Engineer: The target is a cold-shock protein from Pseudomonas, possibly just one domain of it: MAKITVNTSGNGTVISAYTSGAGGPYPTYSITVKPDDNSGDLSVSTPGDPRLKVGDKVSFTISDGAAGRLLGNVTKI

The starting binder is a nanobody: QVQLVESGGGSVQAGGSLRLSCAASGYTSSIAAMAWFRQAPGKGDERVAVIIINSGVTNYADSVKGRFTISQDNAKNTVYLQMNSLKPEDTALYYCASEISYGGVRTPANWGQGTQVTVSS

Predicted structure:
Amino acid sequence: MAKITVNTSGNGTVISAYTSGAGGPYPTYSITVKPDDNSGDLSVSTPGDPRLKVGDKVSFTISDGAAGRLLGNVTKI
Amino acid sequence: QVQLVESGGGSVQAGGSLRLSCAASGYTSSIAAMAWFRQAPGKGDERVAVIIINSGVTNYADSVKGRFTISQDNAKNTVYLQMNSLKPEDTALYYCASEISYGGVRTPANWGQGTQVTVSS
């Protein structure tokens, strides 16, 4: 059983927010956050509206794996 | 509030199979849709598969059609991704994400922490 540990957190700014397939049965909401420390942009996609827009200041966590860094626990600040 | 936890990732040789699980807890009756996404370096986020919970209707990315199957077990509040005929390009961090609807009002999206899949040639 692999353990997934949420080990880092940070603050950043939403720099991209878009929806694919709007109006259809399978929309996908995608956001990208630029961390304040410039450690590399983070993204996530979801079938539900994250209620974030470009320019929002957020706190977040990072799930680190061998193939990527997944944005988590995003909260407007 | 809904929590999602992925499991079932691991390392496998090309041509092999894995089954991922996404276990939901909390107010799970509010889940309207569940989807599997994957992230790989230089490739951005890709929606792999989606299932509409009430209808059972599914949709797949072209890159996985015929190889991957999304399914649900409502008694266990769990969605699965059966991955067959795996290729090195399927290597990614896989995560599940939900659309949540409560009393006709949509709530903010939720997603898990992910599970790693590595496919070696």

Where do they meet?

Analyst: Every structure and binding effect here is computed, with nothing measured. Numbering is sequential along each chain, not by an antibody scheme. The binder's framework, including Phe37, Asp45, Tyr95 and Trp111, lies against the target strand from Ser43 to Thr46 and nearby residues such as Leu70. Its CDR2 meets target Tyr26, while CDR1 and CDR3 reach the target loop at Pro47.

Engineer: I only have budget for mutations that improve binding. Does S98T qualify?

Analyst: It doesn't; predicted binding drops sharply. Binder Ser98, in CDR3, only grazes target Thr46, Pro47 and Gly48, and with threonine no reliable pose emerges. Branching so close to the backbone may disturb the loop, though that is an inference.

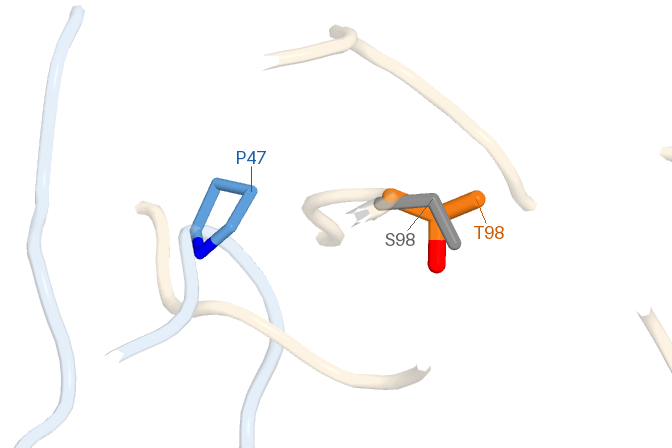
S98T near target Pro47, overlaid on the earlier pose, with the old side chain gray, the new one orange and target residues blue. These views use one predicted model apiece and draw its polar contacts as dashes; the text goes by what most predictions agree on, which may be fewer bonds.

Engineer: Could P108E give the binder a tighter hold on the target?

Analyst: No, a much looser hold is predicted. Binder Pro108, also in CDR3, brushes target Asp49, and the glutamate variant has no dependable placement. Losing proline's rigidity could matter in this starting sequence, but so faint a contact explains little.

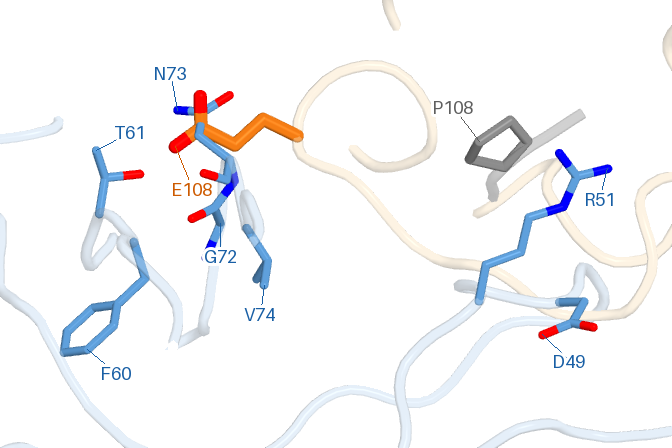
P108E overlaid on the earlier pose, with target residues including Asp49 and Arg51.

Engineer: How would you describe the impact of P108Q on binding?

Analyst: Strongly negative, by prediction. The light touch on target Asp49 again gives way to an uncertain pose. Glutamine is uncharged, so charge repulsion alone cannot explain both results. The starting sequence remains the working design.

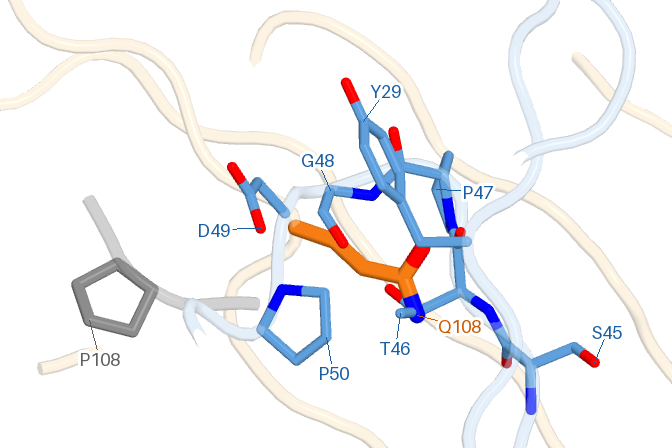
P108Q overlaid on the earlier pose, with target residues including Thr46, Pro47 and Asp49.

Engineer: Does the I52K variant hold on to the target more tightly?

Analyst: Seemingly yes, in the prediction. Binder Ile52, in CDR2, rests against target Tyr26. Lysine keeps that contact and adds a hydrogen bond to the backbone of target Pro25. Its long carbon chain can lie along a ring while its amine reaches a carbonyl, which plausibly explains the gain. I52K enters the working design.

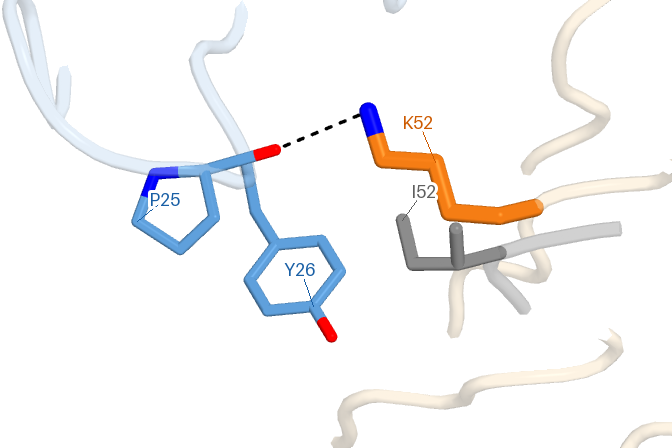
I52K beside target Pro25 and Tyr26.

Engineer: Is this binder improved by K52F, V105A and A109Q together?

Analyst: It appears not; predicted binding worsens greatly, with no trustworthy pose. Phenylalanine cannot make binder Lys52's hydrogen bond to target Pro25. In CDR3, Ala109 sits against target Thr46, where glutamine needs more room, while Val105 has no stable contact. Any of these mutations could be responsible.

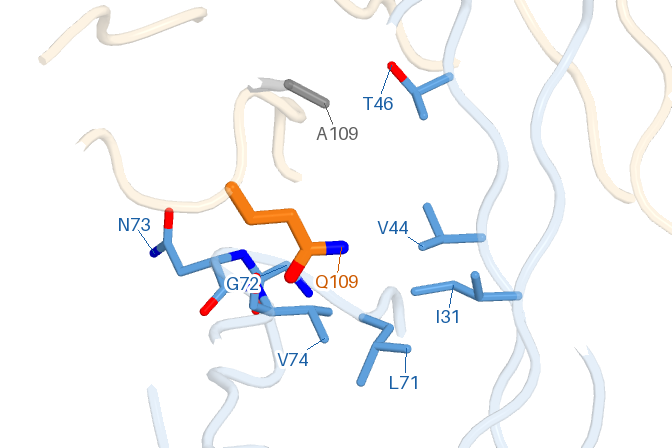
A109Q overlaid on the earlier pose, with target residues including Val44, Thr46 and Val74.

Engineer: Is combining N59T, S98K and E99I neutral as far as binding goes?

Analyst: No, it's predicted to be very detrimental. In the working design, binder Asn59 in CDR2 leans on target Tyr26, Ser98 hydrogen-bonds through its backbone to target Thr46, and Glu99 lies against target Pro47 and Gly48. The variant has no convincing pose, and the blame cannot be divided.

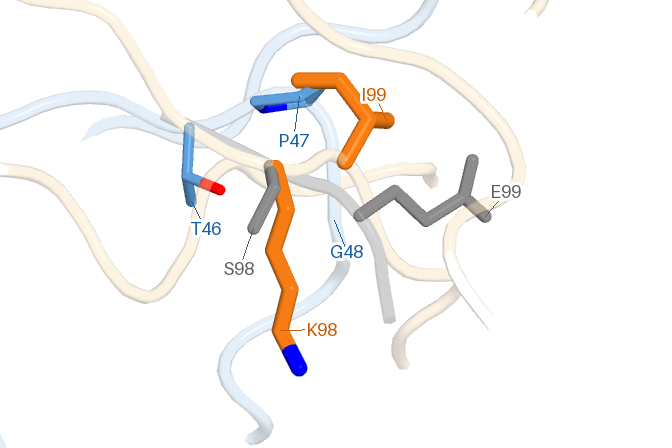
E99I and S98K overlaid on the earlier pose, near target Thr46, Pro47 and Gly48.

Engineer: With Lys52 in place, does P108E qualify for my budget?

Analyst: It doesn't; computed binding falls steeply. Binder Pro108 skims target Asp49 and Pro50, and glutamate leaves the pose unresolved. Lys52 is not enough to accommodate this mutation.

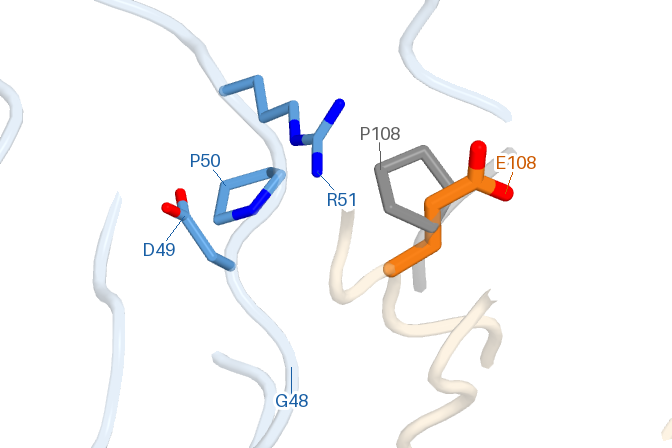
P108E overlaid on the earlier pose, beside the target loop from Gly48 to Arg51.

Engineer: Could V50I tighten the hold?

Analyst: Yes, a tighter hold is predicted. Both valine and isoleucine at this CDR2 position press on target Tyr26, and the extra carbon may fill the space better. Elsewhere, binder Pro41 gains contact with target Ala67, binder Asp45 hydrogen-bonds to target Ser43, and binder Trp111 trades a bond to the target backbone at Ser45 for one at Leu71. V50I joins I52K in the working design.

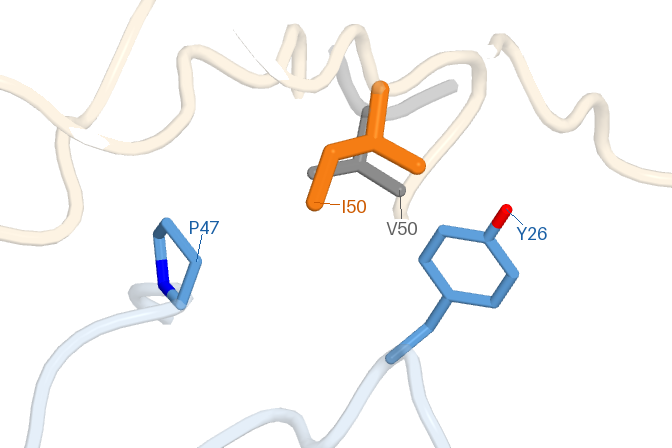
V50I with target Tyr26 and Pro47.

Engineer: What impact does A33T have on binding?

Analyst: Negligible, most likely. Binder Ala33, in CDR1, has no consistent contact, whereas threonine reaches target Pro47. Meanwhile binder Arg47 stops packing against target Tyr26, so gain and loss may cancel. The working design keeps alanine.

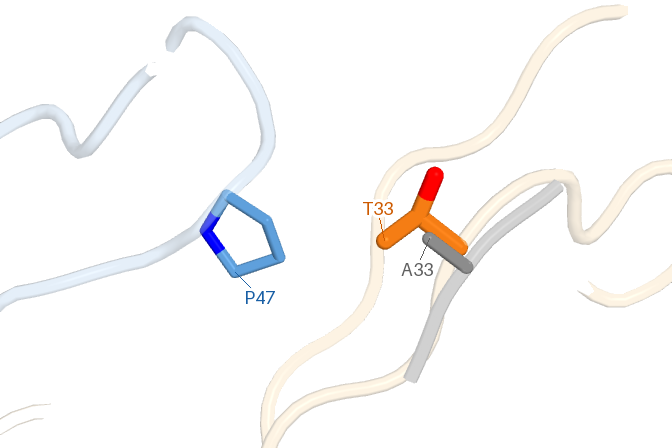
A33T beside target Pro47.

Engineer: Does the S98Y variant grip more tightly?

Analyst: Seemingly not; its predicted grip loosens considerably. Like serine, tyrosine only skims target Thr46, Pro47 and Gly48, and binder Asp45 loses its bond to target Ser43. The ring adds bulk without useful packing, though the contacts hardly explain so large a drop.

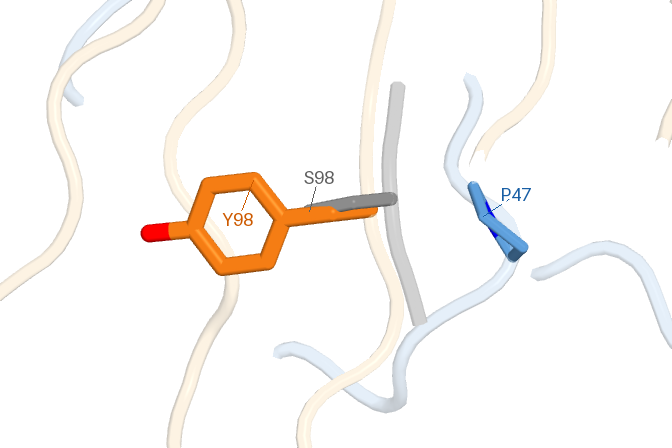
S98Y beside target Pro47.

Engineer: Is the binder improved by I50E?

Analyst: It appears not; modelled binding is far worse, and no credible pose remains. Binder Ile50 offers target Tyr26 a nonpolar surface. A carboxylate there would probably have to shed water with little in return.

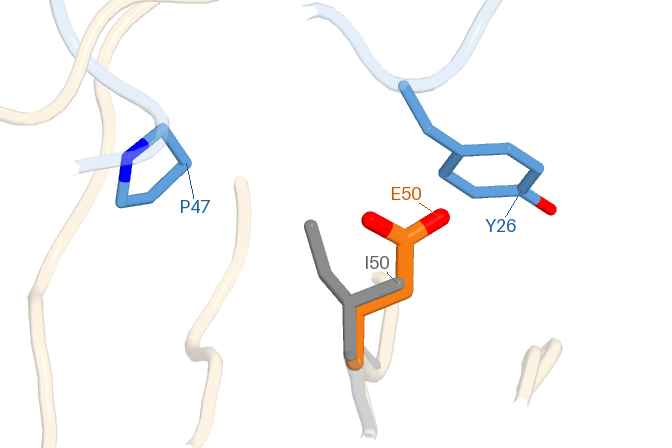
I50E overlaid on the earlier pose, near target Tyr26 and Pro47.

Engineer: Are A35L, K52M and A97Y, taken together, a neutral change?

Analyst: No, they're predicted to be highly detrimental, leaving the pose uncertain. Binder Ala35 and Ala97 fit against target Pro47 and Thr46 respectively, so larger side chains may crowd the interface. Methionine also lacks the amine that Lys52 offers target Pro25. These possible causes cannot be separated.

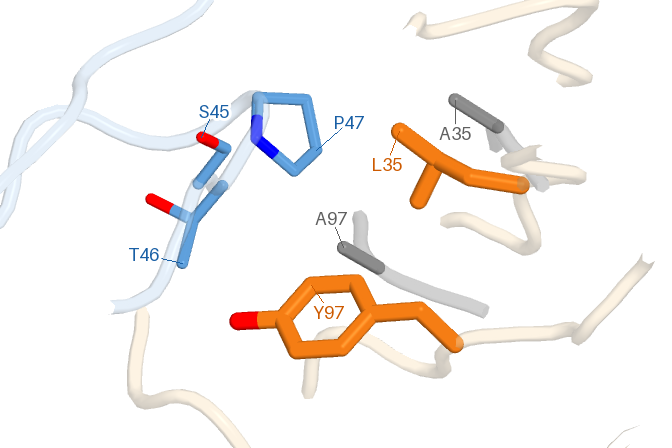
A97Y and A35L with target Ser45, Thr46 and Pro47.

Engineer: Does I50M earn a place in my budget?

Analyst: It doesn't; predicted binding goes down a long way. Methionine still contacts target Tyr26, and binder Arg106 gains packing and a backbone hydrogen bond with target Arg51, but binder Asp45 loses its bond to target Ser43. I infer that being hydrophobic is not enough at position 50, and that a compact, branched shape fits better.

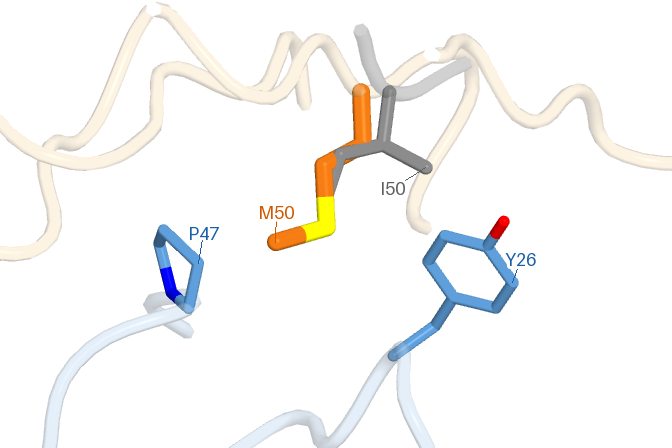
I50M with target Tyr26 and Pro47.

Engineer: Could T58M, V105I and N110P together give a tighter hold?

Analyst: No, the predicted hold is looser. Binder position 58, in CDR2, only brushes target Tyr26 before and after, and CDR3 positions 105 and 110 make no lasting contact, so the effect looks indirect. Binder Asp45 loses target Ser43 and Val44, while binder Trp111 shifts its bond from the target backbone at Leu71 to Ser45. Added packing on target Gly48 and Ser45 apparently does not compensate.

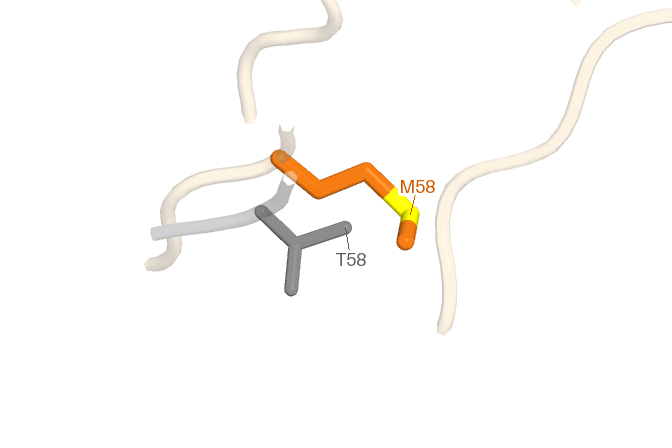
T58M, with no target residue close enough to be drawn.

Engineer: How would you describe the combined impact of A33T, T107N and P108E?

Analyst: Positive, according to the prediction. None of the replaced residues holds a steady contact. Now binder Thr33 meets target Pro47, Asn107 in CDR3 hydrogen-bonds through its backbone to target Arg51, and Glu108 grazes target Gly48, Asp49 and Arg51. Binder Gln39 also gains a bond to the backbone of target Arg69, and binder Ala109 reaches target Gly48. All three mutations enter the working design.

Singly, A33T changes little and P108E is strongly unfavorable in earlier backgrounds, so context seems to matter. T107N has no design of its own and cannot take sole credit.

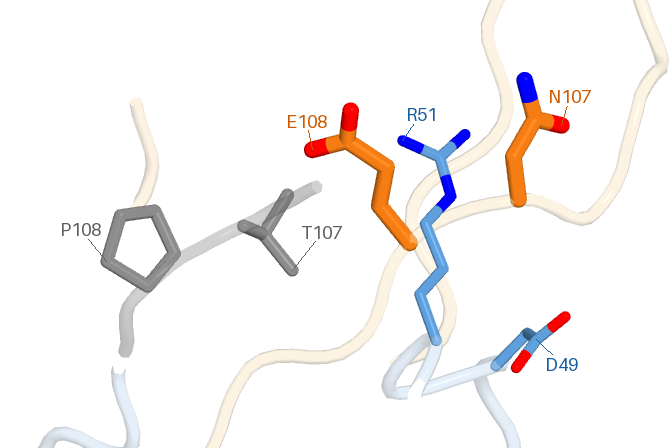
T107N and P108E near target Asp49 and Arg51, with the old binder overlaid on the new pose.

Engineer: Does the S98D variant hold on more tightly?

Analyst: Seemingly not; its predicted grip stays similar. Binder Ser98's backbone bond to target Thr46 gives way to a backbone-to-backbone bond with target Gly48. Binder Arg106 gains packing on target Arg51, while binder Ala109 loses target Pro50. A short polar side chain seems tolerable here, but the working design keeps serine.

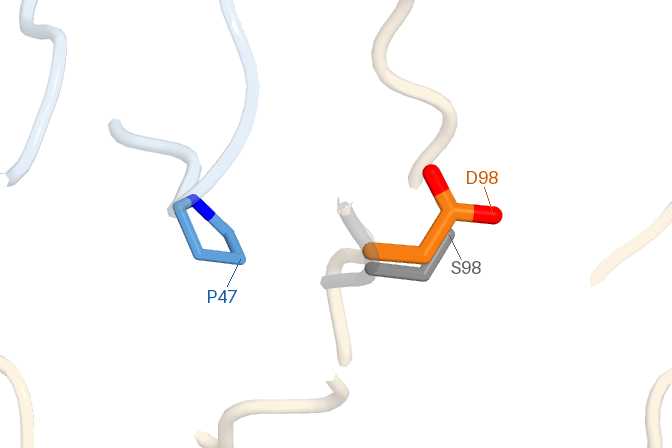
S98D beside target Pro47.

Engineer: Is the binder improved by N107E?

Analyst: It appears not; predicted binding worsens. The backbone bond to target Arg51 survives, but glutamate forms no salt bridge with it, and binder Gln39 loses its bonds to target Ser43 and Arg69. Another negative charge near binder Glu108 and target Asp49 may be unwelcome, though the link to Gln39 is unclear.

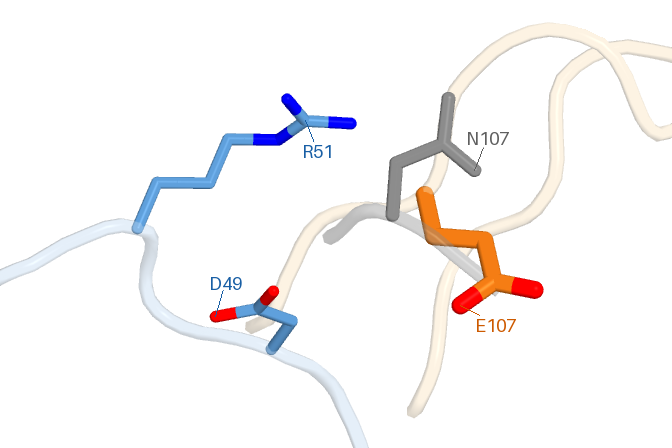
N107E with target Asp49 and Arg51.

Engineer: Is the set I50V, K52N and A109E neutral for binding?

Analyst: No, it's predicted to be severely detrimental, with no reliable pose. It shortens two binder side chains that rest on target Tyr26, one of which also bonds to target Pro25. It also puts a charge where binder Ala109 nestles against target Thr46, Gly48 and Pro50. Each could contribute.

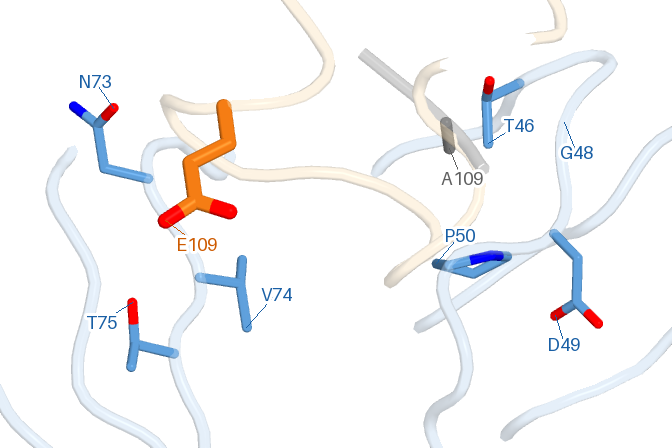
A109E overlaid on the earlier pose, with target residues including Thr46, Gly48, Asp49 and Pro50.

Engineer: Which design comes out best overall?

Analyst: The one carrying A33T, V50I, I52K, T107N and P108E. Its modelled interface is confident, and it is predicted to bind far better than the start: QVQLVESGGGSVQAGGSLRLSCAASGYTSSIATMAWFRQAPGKGDERVAIIKINSGVTNYADSVKGRFTISQDNAKNTVYLQMNSLKPEDTALYYCASEISYGGVRNEANWGQGTQVTVSS

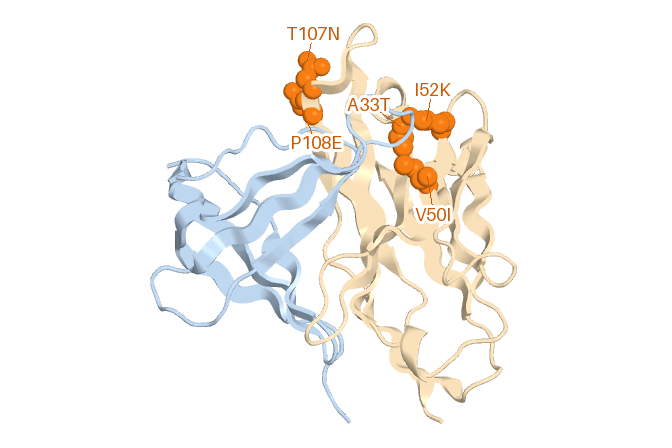
The final complex, with the target pale blue, the binder pale orange and side chains that differ from the start as orange spheres.

Engineer: So what does this target want from a binder?

Analyst: Around target Tyr26, the predictions favor a branched hydrophobic side chain at binder position 50, preferably isoleucine, and lysine at 52 to reach the backbone of target Pro25. Along target Ser43 to Thr46, they favor a design that retains the framework contacts: hydrogen bonds from binder Gln39 and Asp45, and aromatic packing from Phe37, Tyr95 and Trp111. Several weaker designs lose a bond to target Ser43.

Against target Thr46 to Pro50, the best design keeps alanines at binder positions 35, 97 and 109, and a short polar residue at 98. Binder Thr33, Asn107 and Glu108 are favored as a set, with the backbone of 107 reaching target Arg51.

The predictions argue against glutamate or methionine at 50, threonine or tyrosine at 98, glutamate at 107, and replacing Pro108 on its own. Enlarging those alanines or giving up Lys52 also looks risky, although that evidence comes only from combined mutations.